Interviewer: The target is the mycobacterial lipoprotein LpqH: MKSTTTSTDASATHSDSLTLAGTAFPLHDVQCRDMGGAVIVTAKTQSGEGVTVDAAGGKLETLDFSAGGIAYFWEPTSTGGAPPPTLTRDGDNYTVTGKIKQLHDYTKLSDFTFRATCPR

The starting nanobody, numbered sequentially like the target, is: QVQLQESGGGLVQAGGSLRLSCAASERLSEIYAMGWFRQGPGKEREFAAAIRLRSGRTYYADSVKGRFTISRDNDKNTVYLQMNSLKPDDTAVYYCAANTDAAGFFLDFDDDYFYWGQGTQVTVSS

Predicted structure:
């Protein structure tokens, strides 16, 4: 017996967002593409700033976040003294957490959480 | 607005090398990505290589990986494409392209690049 179909969006547990230094930035226009073995996830903030995660072979390669008028950057050789961020994949869901430095001031580290679901 | 000027094309024997240059009218720190696309005789324009200028991260089409190297010189506002082990199939007009927008686009998609050079011919003879 099948009653009314509930379409409540259970993906509320995986809302596309970037939290950076305690400020949440909802993300939209999430796109994912395989570029020669690297999976690139891109998204935009509500103000149109860009966010990019580059993961190759399941391994984080670069993070490039522009949000709230500030640019942040991470790569394995430019960490600002923080441990590498953690990448977790669950199907199409990407989560990256950790600390990221400002592009123009490597002494300023911020906590961040990036969550995005690749559209099918 | 970014203006791009390619140079370094020419005729070369198979197995040879060429280096293409693309000078930008803006400092490279003001450009998010630059790339090289090519169009061979009777073919559609295709991605060859790109560099994300904030991080220095590079990307290559499978057909050129291991033979081509994209690099930059921030002091000269120039991006280079070093092409080694050239094959006749590499014969094409090579275009430099740039996007000044923030992150959030794909480097291998020509429709996401808004600034283009006029192209330089590379001809590889057997």
């Amino acid at each position: 017996m099948k009653s009314t179909t509930t379409s409540t969006d259970a993906s509320a547990t995986h809302s596309d967002s970037l939290t950076l230094a305690g400020t949440a930035f909802p993300l939209h226009d999430v796109q994912c593409r395989d570029m020669g073995g690297a999976v690139i996830v891109t998204a935009k903030t509500q103000s149109g700033e860009g966010v990019t995660v580059d993961a190759a072979g399941g391994k984080l390669e670069t993070l490039d976040f522009s949000a709230g008028g500030i640019a942040y950057f991470w790569e394995p050789t430019s960490t600002g003294g923080a441990p590498p961020p953690t990448l977790t994949r669950d199907g199409d869901n990407y989560t990256v957490t950790g600390k990221i430095k400002q592009l123009h001031d490597y002494t300023k580290l911020s906590d961040f959480t990036f969550r995005a679901t690749c559209p099918r | 607005q970014v203006q791009l000027q390619e140079s370094g094309g020419g005729l070369v024997q198979a197995g040879g090398s060429l280096r293409l240059s693309c000078a930008a009218s803006e400092r490279l720190s003001e450009i998010y990505a630059m790339g090289w696309f090519r169009q061979g005789p009777g073919k559609e324009r295709e991605f060859a290589a790109a560099i994300r200028l904030r991080s220095g991260r590079t990307y290559y089409a499978d057909s050129v990986k291991g033979r081509f190297t994209i690099s930059r010189d921030n002091d000269k506002n120039t991006v280079y494409l070093q092409m080694n082990s050239l094959k006749p199939d590499d014969t094409a007009v090579y275009y430099c392209a740039a996007n000044t927008d923030a992150a959030g686009f794909f480097l291998d998609f020509d429709d996401d690049y808004f600034y283009w050079g006029q192209g330089t011919q590379v001809t590889v003879s057997s």

Designer: All structures and outcomes here come from computer predictions, with nothing measured in the lab.

Interviewer: What happens with R54→M, R57→L and F106→M in the nanobody?

Designer: Together they are predicted to weaken binding. R54 and R57, in CDR2, form salt bridges with target D64 and D54 respectively, while F106, in CDR3, lies against target Q31, C32, R33, I40 and T42. The variant cannot be placed reliably, so lost charge pairing is only a possible cause. The start remains the parent sequence.

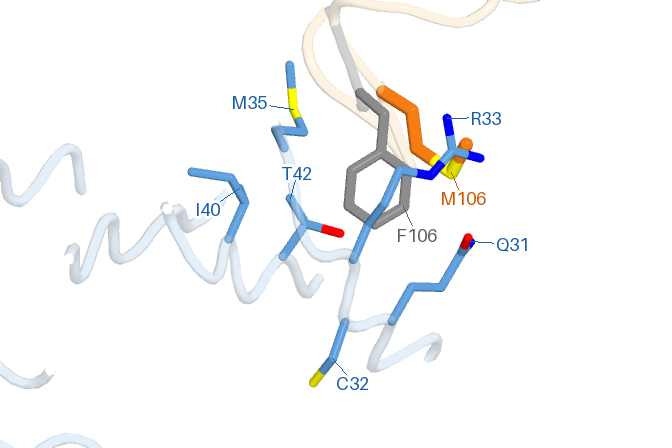
F106→M overlaid on the earlier pose near target R33, I40 and T42, with the old side chain gray, the new one orange and target residues blue. Here and below, any dashes link polar atoms that lie close in one sampled model; some don't hold up in repeat predictions, and the text doesn't count them.

Interviewer: And S55→G, G104→N and F109→P?

Designer: Predicted binding is essentially unchanged, so the parent sequence stays. Position 55 loosens against target F73, 104 loses its backbone hydrogen bond to target T52, and 109 stops grazing target R33. Binder D108 also loses its salt bridge to that arginine. New contacts may compensate, including a hydrogen bond from binder Y32 to target T52.

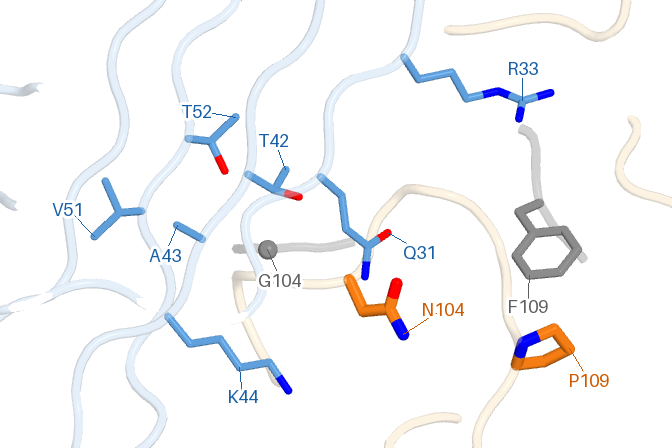
G104→N and F109→P near target R33, T42 and T52.

Interviewer: What about R57→L with Y59→H?

Designer: That variant is predicted to bind more weakly. In the parent sequence, both CDR2 residues engage target D54, by a salt bridge and a hydrogen bond, and Y59 also covers target M35 and I40. No dependable pose emerges, but leucine has no charge and histidine has less reach, which could leave that aspartate poorly partnered.

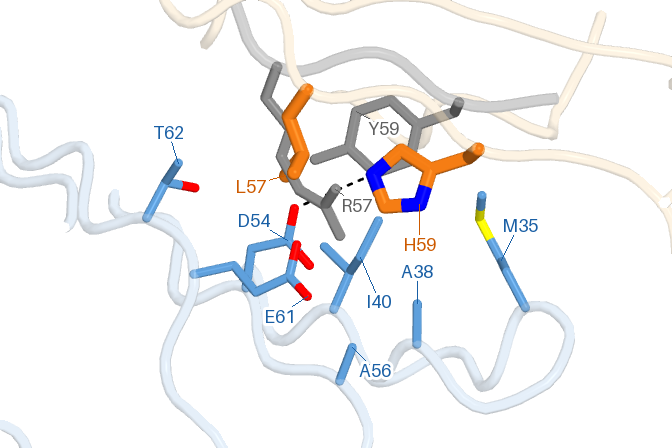
R57→L and Y59→H near target M35, I40, D54 and E61.

Interviewer: How do R52→Q and D112→P fare?

Designer: They are predicted to strengthen binding greatly, giving a new parent sequence. Position 52, in CDR2, trades a hydrogen bond to target T62 for one to target D64, and the pose shifts. Binder R57 gains a salt bridge to target E61, and binder A102 a backbone hydrogen bond to target T52, while binder F106 gives up some packing. Position 112 makes no lasting contact either way, though proline might stiffen CDR3. Neither swap can take sole credit.

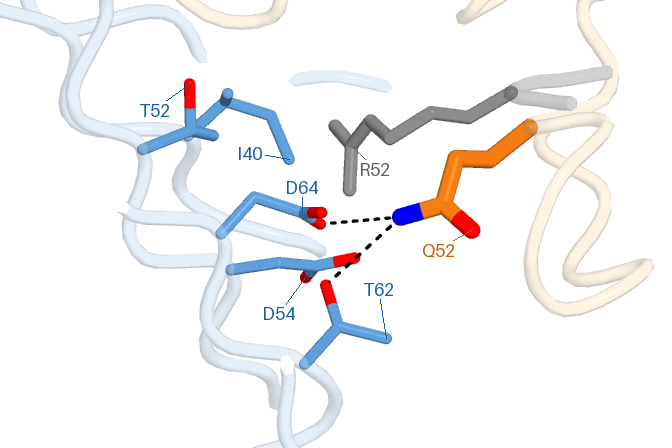
R52→Q near target T62 and D64.

Interviewer: What does A103→L do in CDR3?

Designer: It is predicted to weaken binding. Leucine still rests against target K44 and G50, but alanine's backbone hydrogen bond to target T42 disappears, as does the salt bridge from binder D111 to target K44. The extra bulk probably nudges the loop out of position.

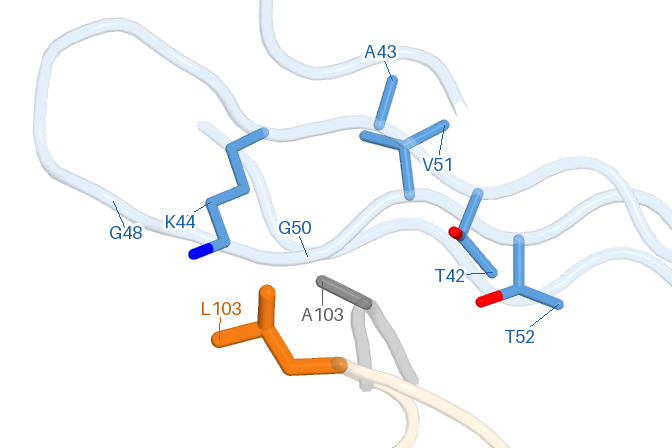
A103→L near target T42, K44 and G50.

Interviewer: And A103→K with L107→D?

Designer: The prediction is weaker binding. Lysine lies against target E49 and G50, and the same hydrogen bond and salt bridge are lost. Aspartate at 107 keeps leucine's contacts with target Q31 and R33 but drops I40 and T42. A short, charged side chain seems a poor cover for that partly nonpolar patch.

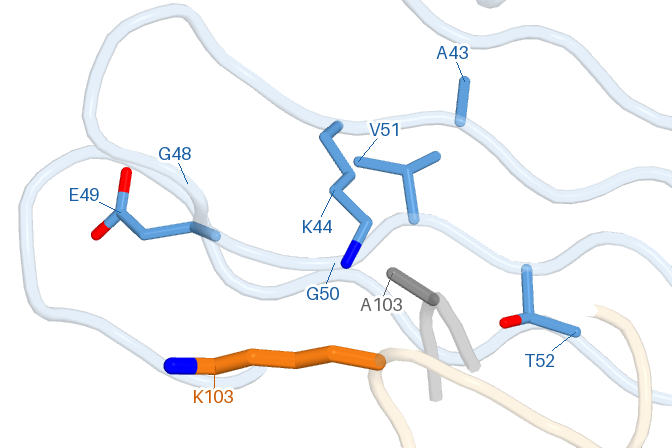
A103→K near target K44, E49 and G50.

Interviewer: What comes of R54→L, A102→L and F109→V?

Designer: This design is predicted to bind more weakly. L54 retains the packing against target F73 and L103 but cannot form the salt bridge to target D64. L102 keeps its backbone hydrogen bond and adds contacts with target D64, F65 and S66. V109 no longer brushes target R33, and binder F106 loses its backbone hydrogen bond there. The lost polar bonds may outweigh the added packing.

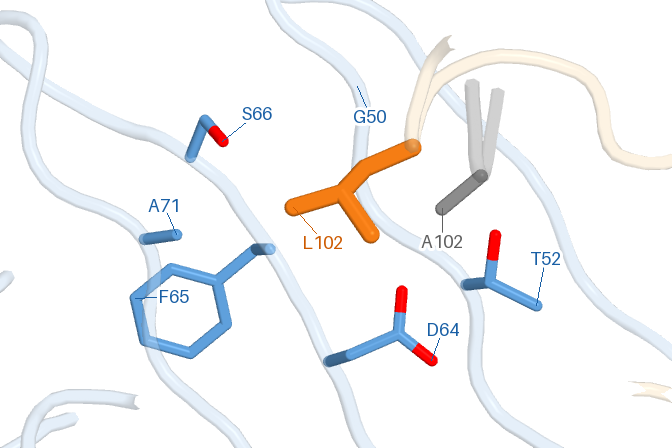
A102→L near target T52, D64, F65 and S66.

Interviewer: What about R57→Y and D101→N?

Designer: Much weaker binding is predicted. R57 pairs with both target D54 and E61, whereas D101 only skims target G50. Removing the positive charge between two acids is the likelier problem, but the variant has no trustworthy pose and the swaps come together.

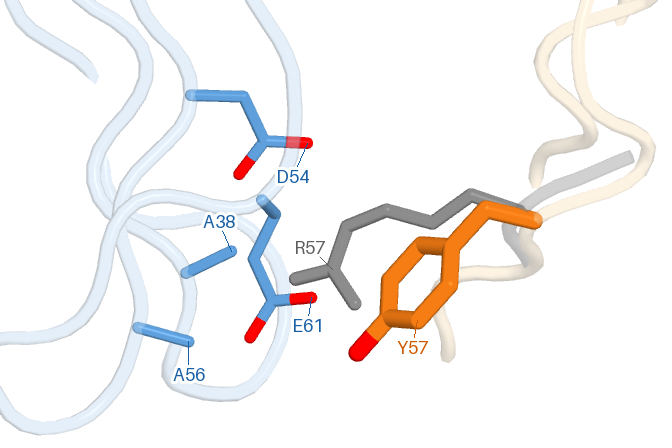
R57→Y overlaid on the earlier pose near target D54 and E61.

Interviewer: And F106→Y, D108→E and D111→Y, all in CDR3?

Designer: They are predicted to weaken binding sharply. In the parent sequence, F106 touches target M35 and bonds to target R33 through its backbone, D108 grazes target Q31, and D111 pairs with target K44. Tyrosine cannot replace that salt bridge, though with the new pose uncertain, the cause stays open.

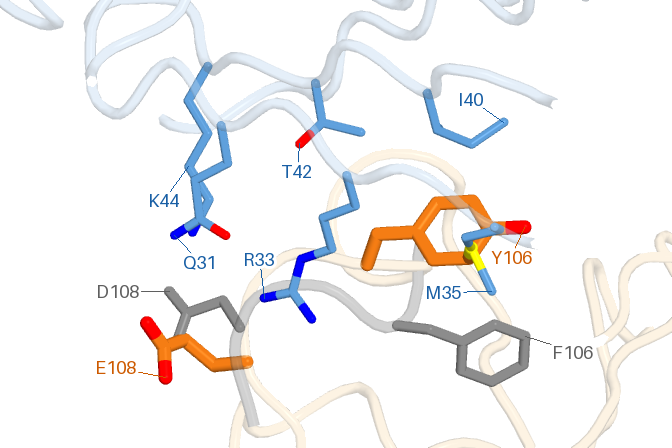
F106→Y and D108→E near target Q31, R33, M35 and K44.

Interviewer: How does L107→F do alone?

Designer: Predicted binding stays about level, and the parent sequence keeps leucine. The ring covers the same target residues, Q31, R33, I40 and T42, and adds M35, but binder F106 loses its backbone hydrogen bond to target R33. Those effects may cancel.

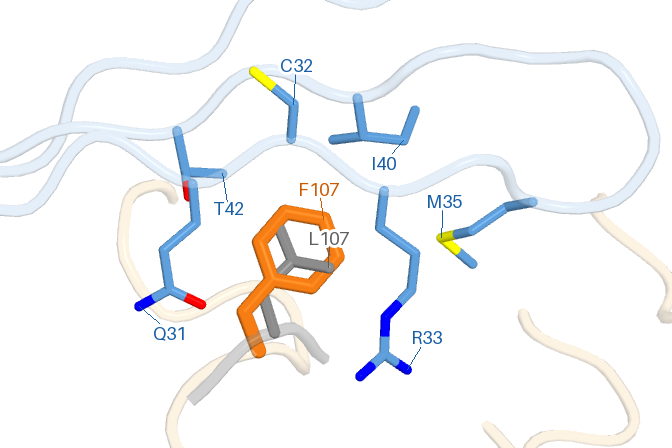
L107→F near target Q31, R33, M35, I40 and T42.

Interviewer: And A102→V?

Designer: The valine design is predicted to bind more tightly and becomes the parent sequence. It keeps the backbone hydrogen bond to target T52 and adds packing against target G50, V51, T52 and D64, suggesting that a compact branched side chain fills spare room. Binder F105 also reaches target T52 and binder D108 pairs with target K44, although binder A103 loses its bond to target T42.

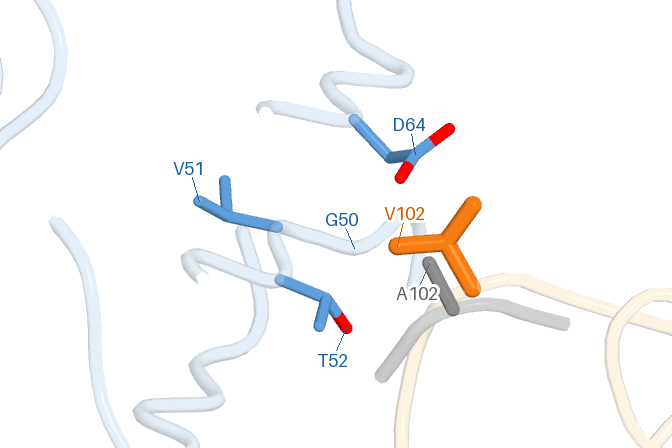
A102→V near target G50, V51, T52 and D64.

Interviewer: What happens with Q52→R and A103→H?

Designer: The pair is predicted to weaken binding considerably. R52 gains a salt bridge to target D64 and a hydrogen bond to target T62, but H103 leaves target K44 and G50 for E49. Binder R57 loses its salt bridge to target E61, and binder V102 comes away from target V51 and T52. Local gains seem to cost the wider fit.

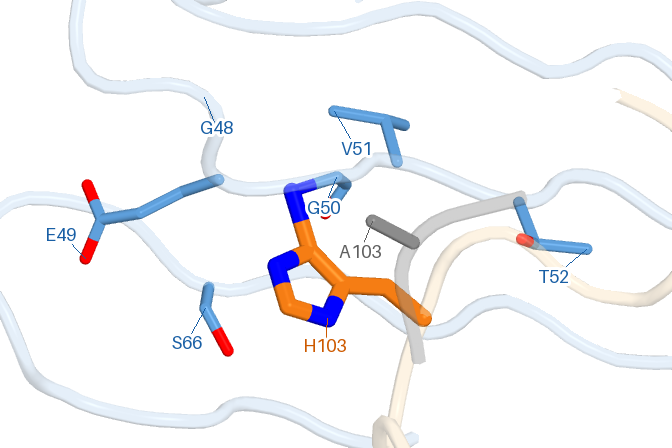
A103→H near target E49 and G50, with the old binder overlaid on the new pose.

Interviewer: And Q52→R by itself?

Designer: It is predicted to bind far more weakly. The hydrogen bond to target D64 becomes a salt bridge, but binder R54 loses its own salt bridge to that aspartate, so the arginines may compete here. Binder R57 again loses its pairing with target E61, and binder V102 its packing against target V51.

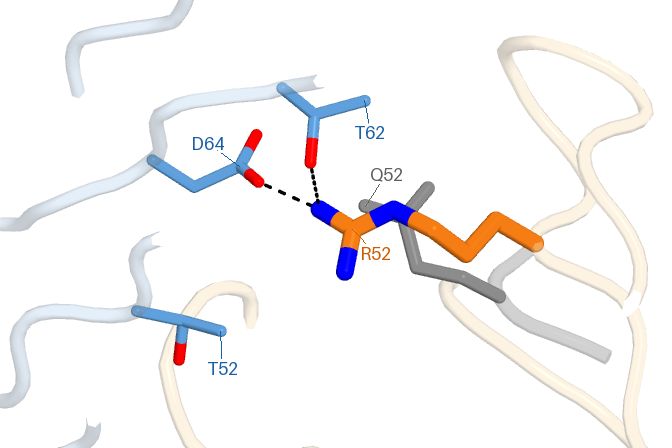
Q52→R near target T62 and D64.

Interviewer: What about S55→G, N99→T and A103→H?

Designer: The prediction is much weaker binding. Position 55 stays at the fringe of the interface, and 99 makes no stable contact before or after. H103 leaves target G50, lying along T42, A43 and K44 and bonding to the backbone of D29. Binder Q52 loses its hydrogen bond to target D64, and binder V102 its packing against target T52, perhaps because histidine displaces CDR3.

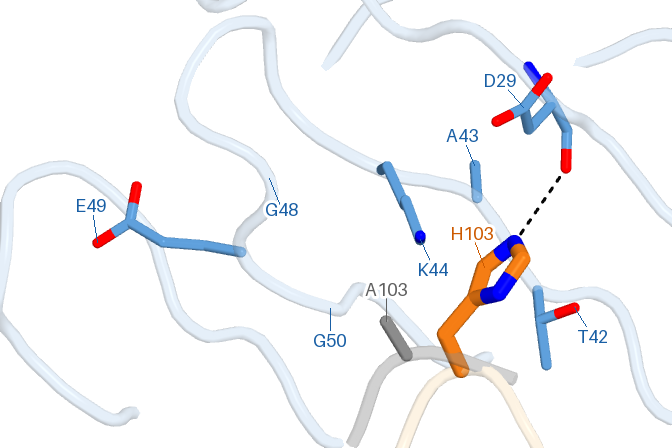
A103→H near target D29, T42, A43 and K44.

Interviewer: How about Q52→R with G104→N?

Designer: These swaps are predicted to weaken binding greatly. R52 again forms a salt bridge with target D64, N104 loses glycine's light touch on target T42, and binder V102 loses its packing against target V51 and T52. Asparagine apparently does not offset the arginine's cost.

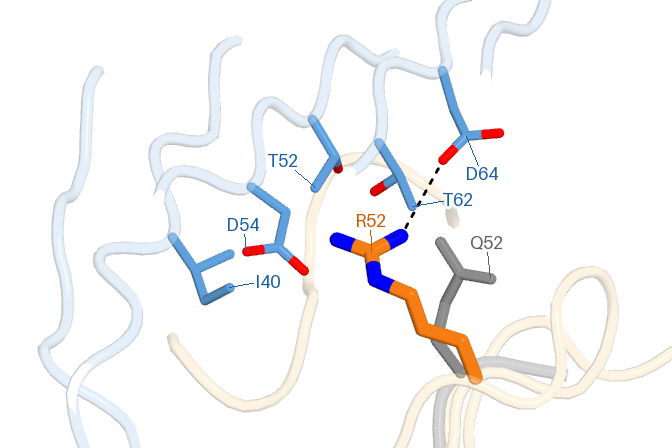
Q52→R near target T52, T62 and D64.

Interviewer: And S55→G with A103→H?

Designer: That variant is predicted to bind much more weakly. G55 still skims target F73 and E75, and H103 keeps alanine's contacts with target K44 and G50. Yet binder Q52 loses its bond to target D64, and binder V102 lifts from target V51 and T52. Every step that enlarges 103 fares worse, which suggests limited room.

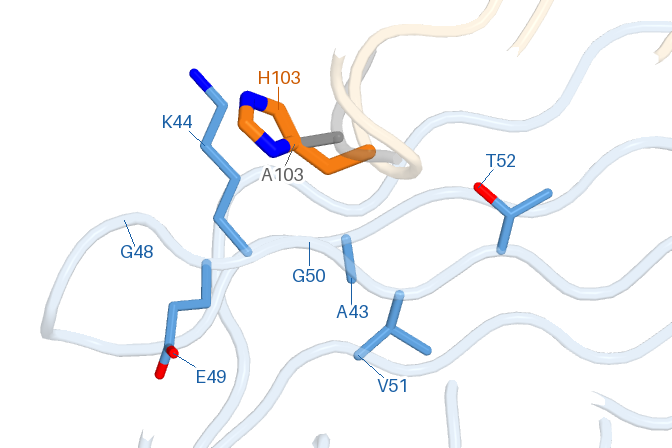
A103→H near target K44, G50, V51 and T52.

Interviewer: What do Q52→R, S55→G and G104→N do together?

Designer: They are predicted to strengthen binding, and all three enter the parent sequence. In place of glutamine's single hydrogen bond, R52 forms salt bridges with target D64 and E75 and rests against target T62. G55 grazes target E75 and N104 grazes target T52, while binder V102 again loses its packing against target V51 and T52. Only G55 separates this from the earlier Q52→R and G104→N pair, so removing serine's side chain may give arginine the room or backbone freedom to reach the second acid. Whether N104 is needed is unresolved.

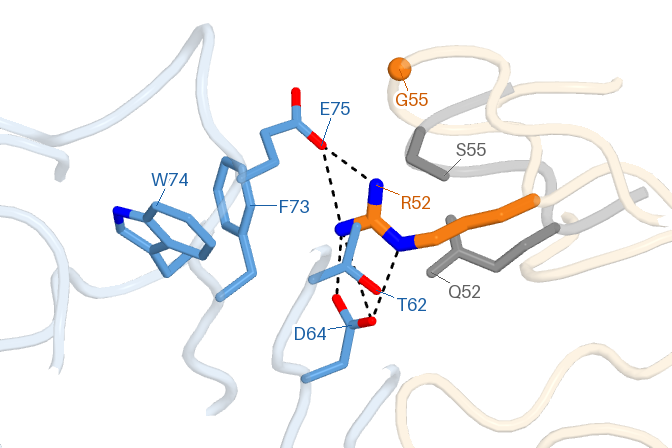
Q52→R and S55→G near target T62, D64 and E75.

Interviewer: And R54→W with Y59→F?

Designer: Weaker binding is predicted, so the parent sequence stands. Tryptophan lies against target D64, A71, F73 and L103 but forfeits the salt bridge to D64. Phenylalanine, lacking the hydroxyl, loses the hydrogen bond to target D54, along with contact with target A38. Packing seems a poor substitute for polar partners at these acids.

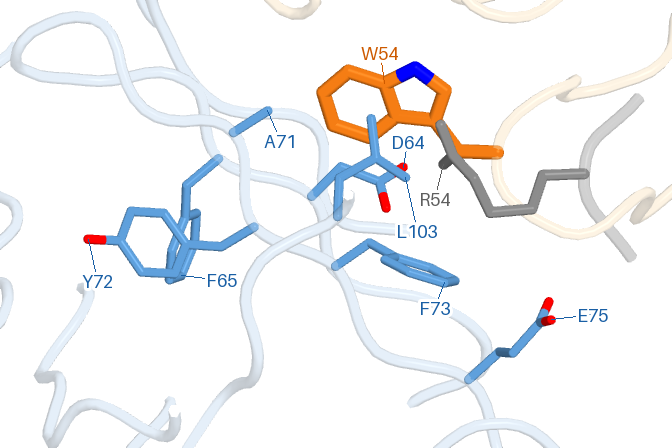
R54→W near target D64, A71, F73 and L103.

Interviewer: Which design comes out best overall?

Designer: The one carrying S55→G, A102→V, G104→N and D112→P, with arginine restored at 52. It has a confidently modelled interface and is predicted to bind far more tightly than the start.

Its sequence is: QVQLQESGGGLVQAGGSLRLSCAASERLSEIYAMGWFRQGPGKEREFAAAIRLRGGRTYYADSVKGRFTISRDNDKNTVYLQMNSLKPDDTAVYYCAANTDVANFFLDFDDPYFYWGQGTQVTVSS

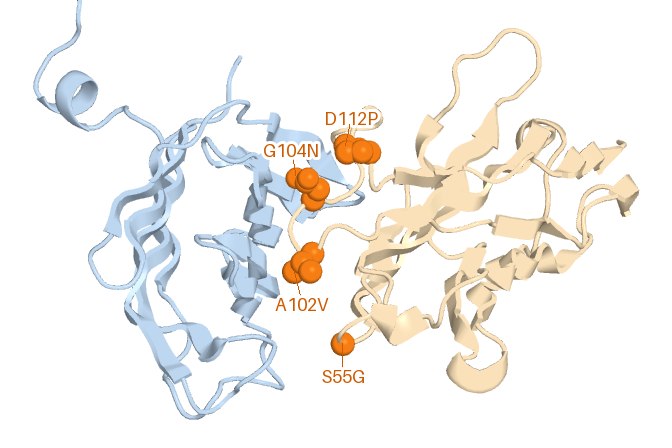
The whole final complex, with the target pale blue, the binder pale orange and side chains that differ from the start as orange spheres.

Interviewer: What does this target want from a binder?

Designer: The predictions favor positive charges and hydrogen bond donors in CDR2, facing the target's acids. Binder R57 pairs with target D54 and E61, binder R54 with target D64, and binder Y59 bonds to target D54. Binder R52 pairs with target D64 and E75, but in the later designs it beats glutamine only alongside G55 and N104.

In CDR3, they favor valine over alanine at 102 and a small residue at 103, against target G50. Binder F105 and L107 supply nonpolar cover around target M35, I40 and T42, with phenylalanine also tolerated at 107. The backbone of binder F106 bonds to target R33, and an aspartate, here D108, meets target K44.

They argue against bulk at 103, a charge at 107, and stripping the charge from 54 or 57 or the hydroxyl from 59, although most of that evidence comes from combined swaps.